# A nanobody against a staphylococcal helix-turn-helix protein

The target was a helix-turn-helix domain-containing protein from Staphylococcus.

Target sequence: METLNNILATNIRVAMAKENISITKLHLITGVARSSITDYRKGAVKQINLANLNKIANALNTKVSSLFLEGDSNGTNNHTTNQSGS

Starting nanobody, numbered sequentially along the chain: QVQLQESGGGLVQPGGSLRLSCSASGSISSIIIMGWYRQALGKQRELVANIASDGRTSYIDSVKGRFTISRDNAKNMVYLQMNSLKPEDTAVYFCNALAADPGNEDGASQYWGQGTQVTVSS

All structures and outcomes here came from computational prediction, and real binding may differ.

## Q110->E

Binder Q110, in CDR3, lay against target M1 and L4. The mutant's predicted affinity rose above that of the starting design, and it became the best design so far. Glutamate kept both contacts and added a hydrogen bond to the target's M1 backbone, probably because its carboxylate was a stronger acceptor than the amide.

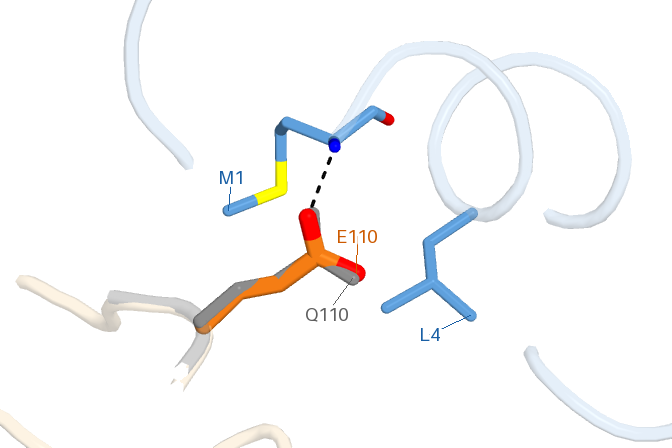
Q110->E beside target M1 and L4, with the old side chain gray, the new one orange and the target's residues blue. Throughout, dashed lines are the polar contacts of just the one model drawn; the text goes by what most predictions agree on, which may be fewer bonds.

## I32->Y + G107->R + S109->G

Binder I32, in CDR1, rested on target L50 and S65. In CDR3, G107 grazed target Q47, I48 and L50, and S109 grazed M1. The predicted effect on binding was strongly negative, and the mutant was dropped. No reliable complex emerged. Tyrosine may have crowded the site, but the three mutations could not be judged separately.

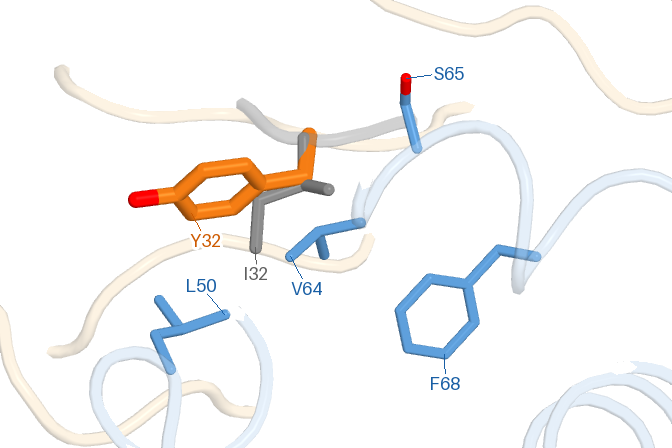
I32->Y with target L50, V64, S65 and F68.

## G107->I

Binder G107 only skimmed target Q47, I48 and L50. With isoleucine alone substituted, the mutant was predicted to outperform the best design so far, and replaced it. I107 settled against target Q47, presumably covering surface that glycine could not reach.

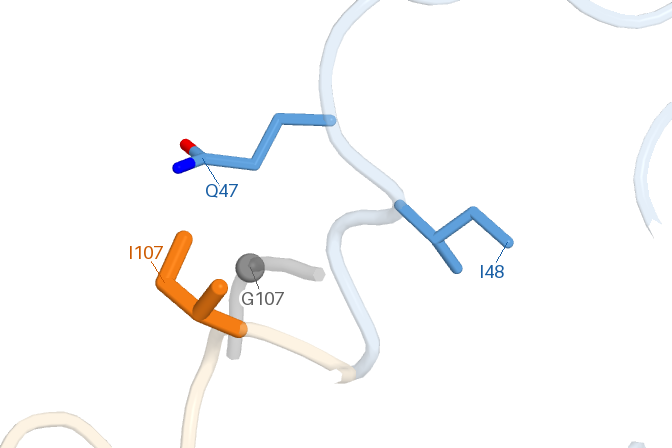
G107->I with target Q47 and I48.

## A108->W

Binder A108, in CDR3, fitted against target I48 and L50 and formed a backbone-to-backbone hydrogen bond with I48. Tryptophan severely undermined the modelled interaction and was not kept. The model found no dependable binding arrangement, suggesting that the indole was too large for a place where the backbones met.

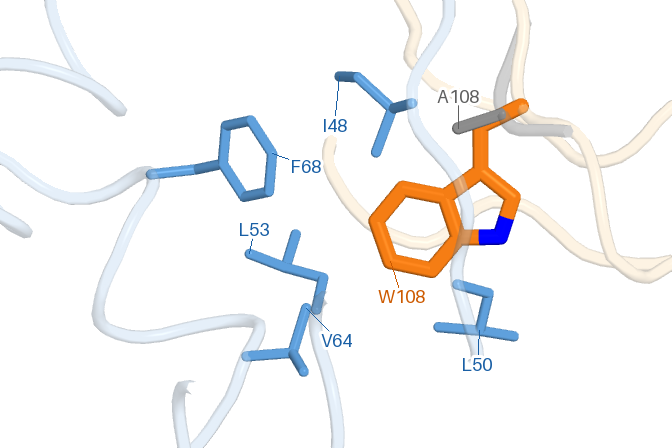
A108->W with target I48, L50, L53, V64 and F68.

## L98->M

Binder L98, in CDR3, made nonpolar contacts with target M1, L4 and F68. Predicted affinity fell far below that of the best design so far, so leucine stayed. Methionine touched target L4, I48 and F68, but the binder shifted and its E110 lost both hydrogen bond and packing with M1. The site apparently needed leucine's branched shape as well as its hydrophobicity.

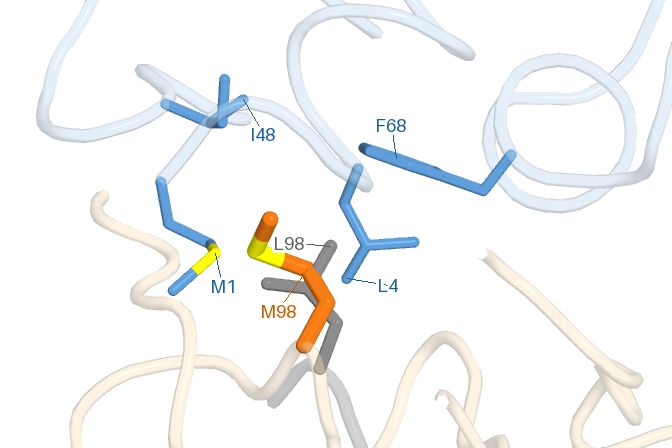
L98->M with target M1, L4, I48 and F68.

## A108->R

Binder A108 held its methyl group against target I48 and L50, beside the backbone hydrogen bond. The computed effect of arginine was sharply negative, and alanine was retained. Again no credible complex formed. Arginine and tryptophan differ in chemistry but share bulk, so lack of room was the likely cause.

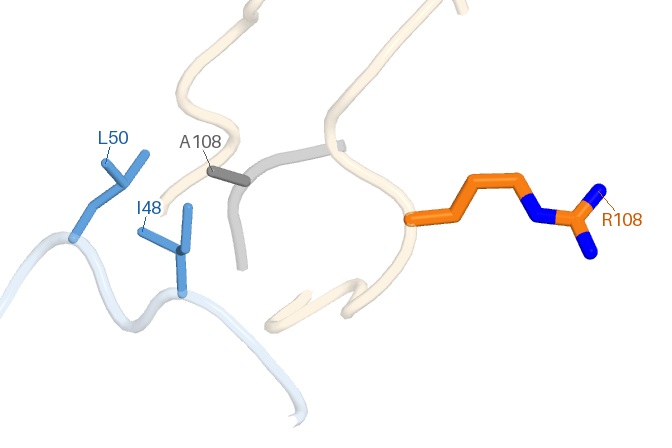
A108->R laid onto the earlier design's pose, with target I48 and L50.

## T57->R

Binder T57, in CDR2, just brushed target L69. The mutant was predicted to be roughly equivalent to the best design so far and was not adopted. Although the binder shifted, arginine also did no more than brush L69, suggesting a peripheral position.

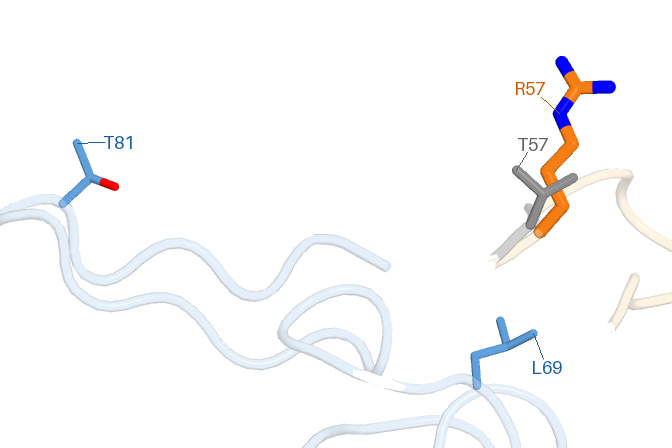
T57->R with target L69 and T81.

## A52->F

Binder A52, in CDR2, lay at the margin of target S65 and L69. Phenylalanine greatly weakened the predicted interaction and was discarded. The ring reached target F68, but the binder moved: its I32 left S65 and F68, and its I33 left L69. Contacts gained in CDR3 evidently did not compensate for displacing CDR1.

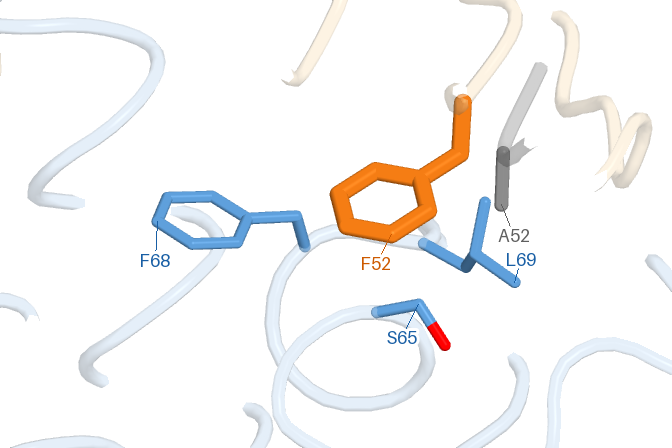
A52->F with target S65, F68 and L69.

## L98->P

Binder L98 spanned target M1, L4 and F68. With proline, predicted affinity dropped steeply, and the best design so far stood. No convincing complex was obtained. Proline probably lacked leucine's reach and may also have distorted the base of CDR3.

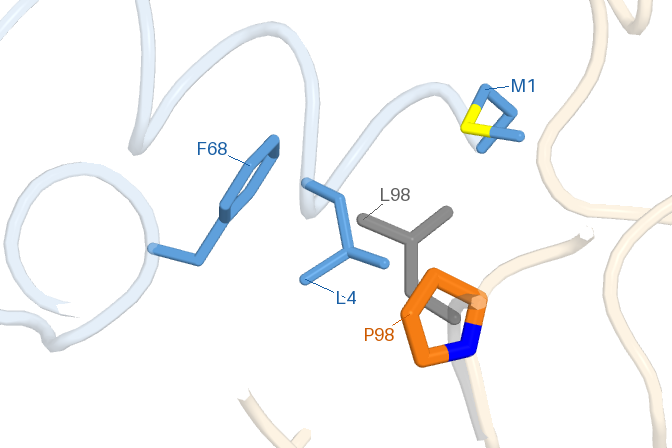
L98->P laid onto the earlier design's pose, with target M1, L4 and F68.

## S58->G + A100->S + D101->I

Binder S58, in CDR2, touched target L69 and E70 and hydrogen-bonded to the E70 backbone. In CDR3, A100 grazed target L50, and D101 had no lasting contact. The predicted effect was positive, and this mutant became the best design so far.

None of the new residues made substantial contact. Instead the binder resettled: its N50 met target L69 and bonded to the E70 backbone, and its L98 reached I48, while L98 and E110 stopped packing against M1. The gain seemed indirect, and this mutant alone could not assign it to one mutation.

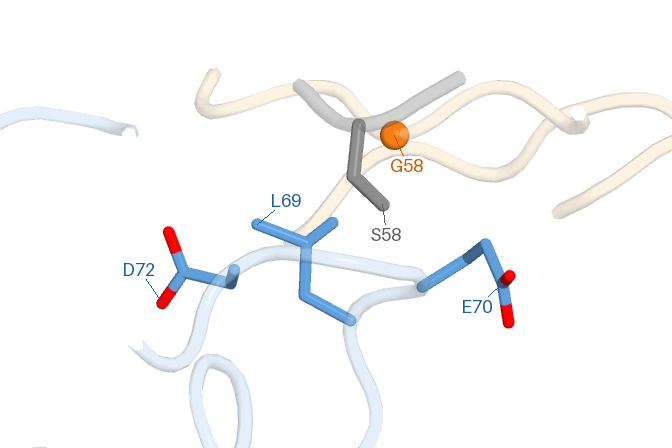
S58->G with target L69, E70 and D72.

## N50->H

Binder N50, in CDR2, hydrogen-bonded to the backbone of target F68 and E70 and leaned on L69. The mutant was computed to bind less well than the best design so far and was set aside. Histidine kept the L69 contact but neither hydrogen bond. Its ring probably could not reproduce the geometry of the amide, which can both donate and accept.

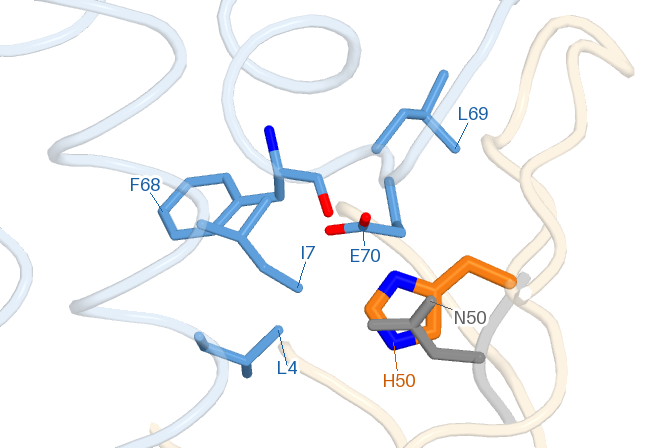
N50->H with target L4, I7, F68, L69 and E70.

## D54->F + R56->D + E110->F

In the binder's CDR2, D54 formed a salt bridge with target K63, and R56 skimmed S66, L69, D72 and N77. Binder E110 bonded to the target's M1 backbone and touched L4. Together the mutations badly undermined the modelled interaction, and none was kept.

D56 took over the salt bridge, F54 found no stable partner, and F110 spread over target L4, N5, K46 and I48 without the M1 bond. The binder shifted, and its N50 lost the bond to E70. The new contacts seemingly could not replace the original register, though no single mutation could be blamed.

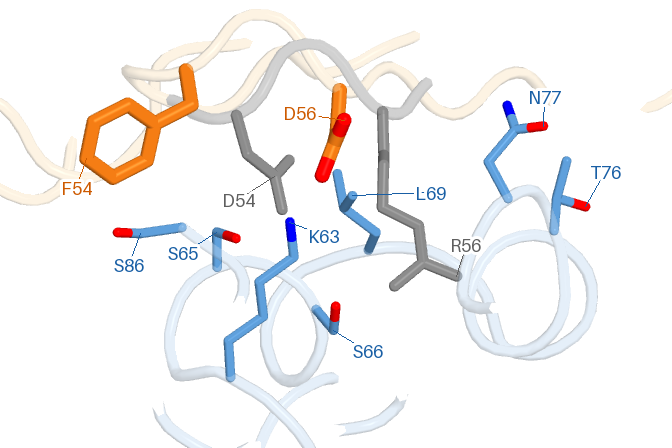
R56->D and D54->F with target residues including K63, S65, S66 and L69.

## Y59->G + L98->K + S100->A

Binder Y59, in CDR2, grazed target E70, L98 sat against L4, I48 and F68, and S100 grazed L50. Predicted affinity was far lower than for the best design so far, and the mutant was dropped. The model could not place it with confidence. A charge in the nonpolar site at binder position 98 was a plausible cause, but was not tested alone.

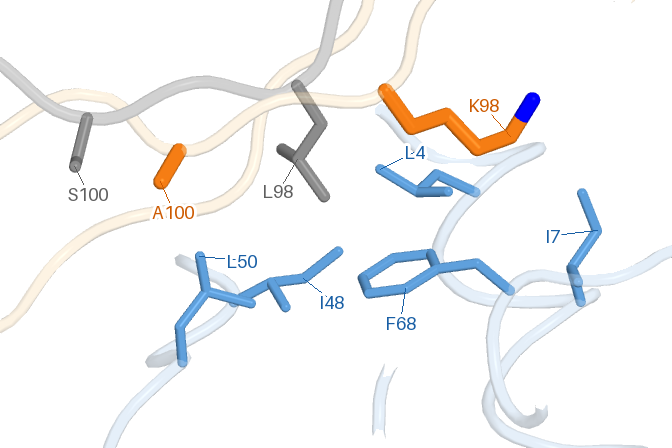
L98->K and S100->A with target L4, I7, I48, L50 and F68.

## G58->S

Binder G58 lay in light contact with target L69 and E70. Restoring serine had a negative predicted effect, so glycine remained. Serine regained its bond to the target's E70 backbone, but binder N50 lost contact with L69, framework L47 with E70, and I32 with F68. This reversal indicated that glycine contributed to the earlier gain, probably by letting its neighbors approach the target.

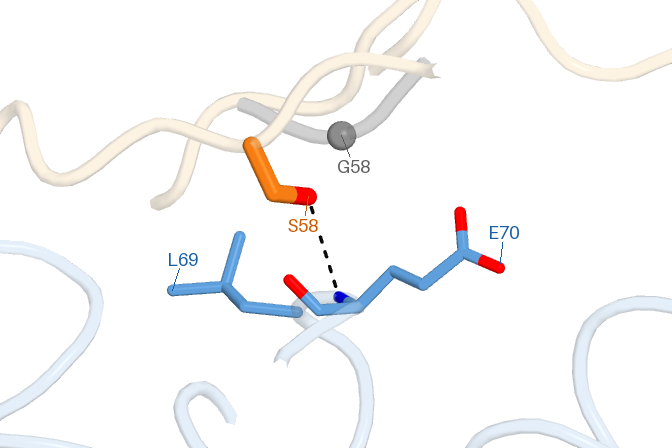
G58->S with target L69 and E70.

## D106->E

Binder D106, in CDR3, formed a backbone-to-backbone hydrogen bond with target L50. The mutant about matched the best design so far in the prediction and was not carried forward. Glutamate preserved the bond and added contact with target A51. Side-chain length probably mattered little because the bond came from the main chain.

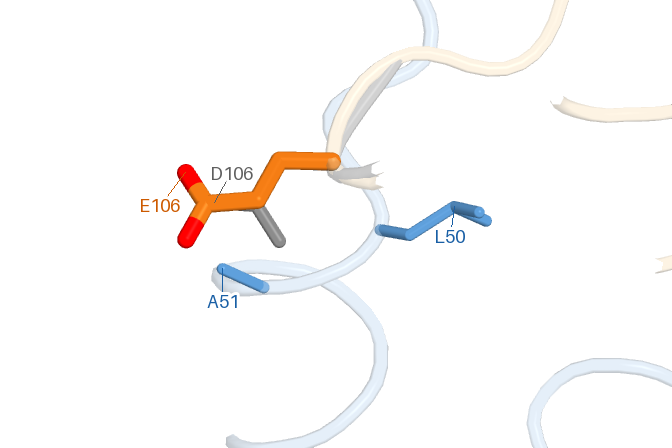
D106->E with target L50 and A51.

## T57->E

Binder T57 lightly touched target L69 and E70. Glutamate left the modelled interaction essentially undisturbed, and threonine was kept. E57 merely grazed target L69. Tolerance of either charge suggested that this side chain played little part in recognition.

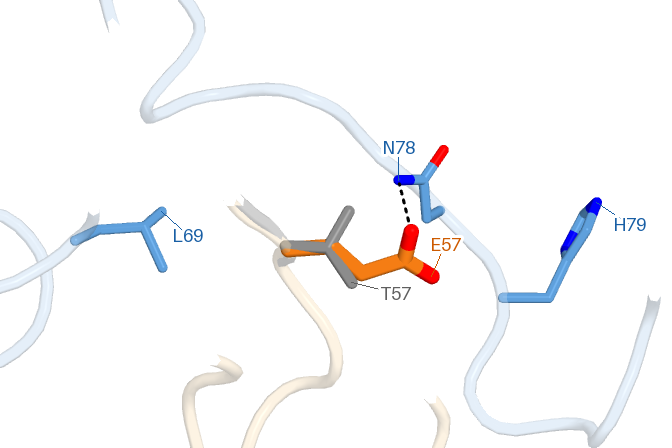
T57->E with target L69, N78 and H79, the old binder laid onto the new pose.

## G58->K

Binder G58 offered no side chain to the adjacent target L69 and E70. Lysine lowered predicted affinity relative to the best design so far and was rejected. It formed no salt bridge with target E70 and only skimmed L69 and D72. The binder shifted and, as with serine, its L47 and N50 lost their packing on this loop, again pointing to a need for space.

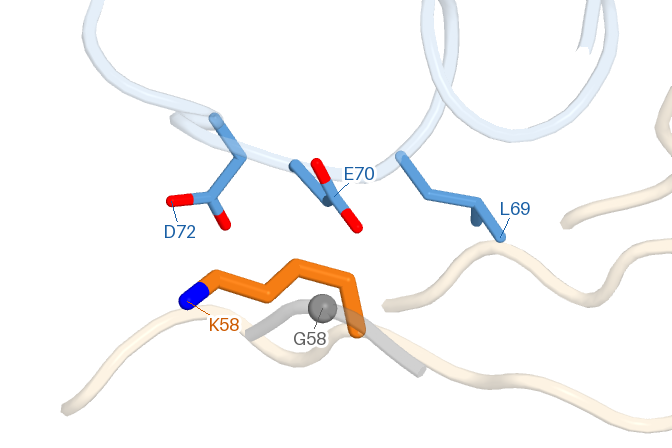
G58->K with target L69, E70 and D72.

## R56->K

Binder R56 made glancing contact with target S66, L69, D72 and N77. The predicted effect of lysine was about neutral, and arginine stayed. K56 rested on target L69, suggesting that the guanidinium group was dispensable and the added packing of little value.

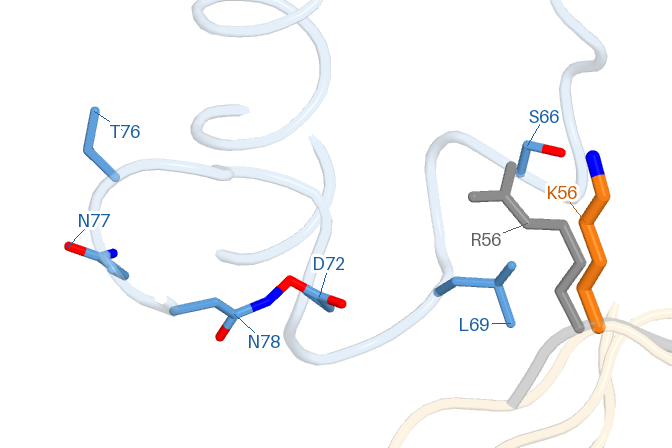
R56->K with target residues including S66, L69, D72 and N77.

## What the target wants from a binder

The best design overall carried S58->G + A100->S + D101->I + G107->I + Q110->E. It had a confidently modelled interface and was predicted to bind far better than the starting nanobody.

Final sequence: QVQLQESGGGLVQPGGSLRLSCSASGSISSIIIMGWYRQALGKQRELVANIASDGRTGYIDSVKGRFTISRDNAKNMVYLQMNSLKPEDTAVYFCNALASIPGNEDIASEYWGQGTQVTVSS

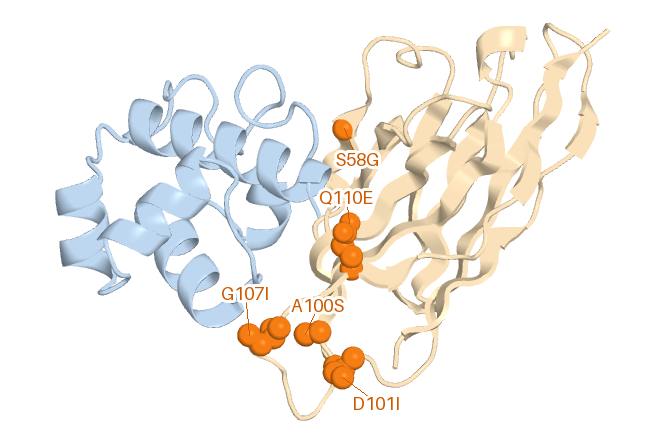
The final complex, with the target pale blue, the binder pale orange and the side chains that differ from the start as orange spheres.

The predictions favored closely fitted aliphatic residues on the target's nonpolar surface. Binder L98 covered target L4, I48 and F68, while I32 and I33 together covered L50, S65, F68 and L69. Isoleucine at binder position 107 added useful contact with target Q47.

The polar anchors mostly recognized the target's backbone. Binder N50 bonded to F68 and E70, E110 to M1, and the main chain of D106 and A108 to L50 and I48. Binder D54 paired with target K63, though its value was never tested alone.

The predictions also favored small residues where the chains came close: alanine at binder positions 52 and 108 and glycine at 58. Position 57 tolerated either charge, and 56 and 106 accepted conservative changes. The changes to avoid were added bulk at those tight positions, replacement of binder L98 or N50, and new contacts gained by displacing the established ones.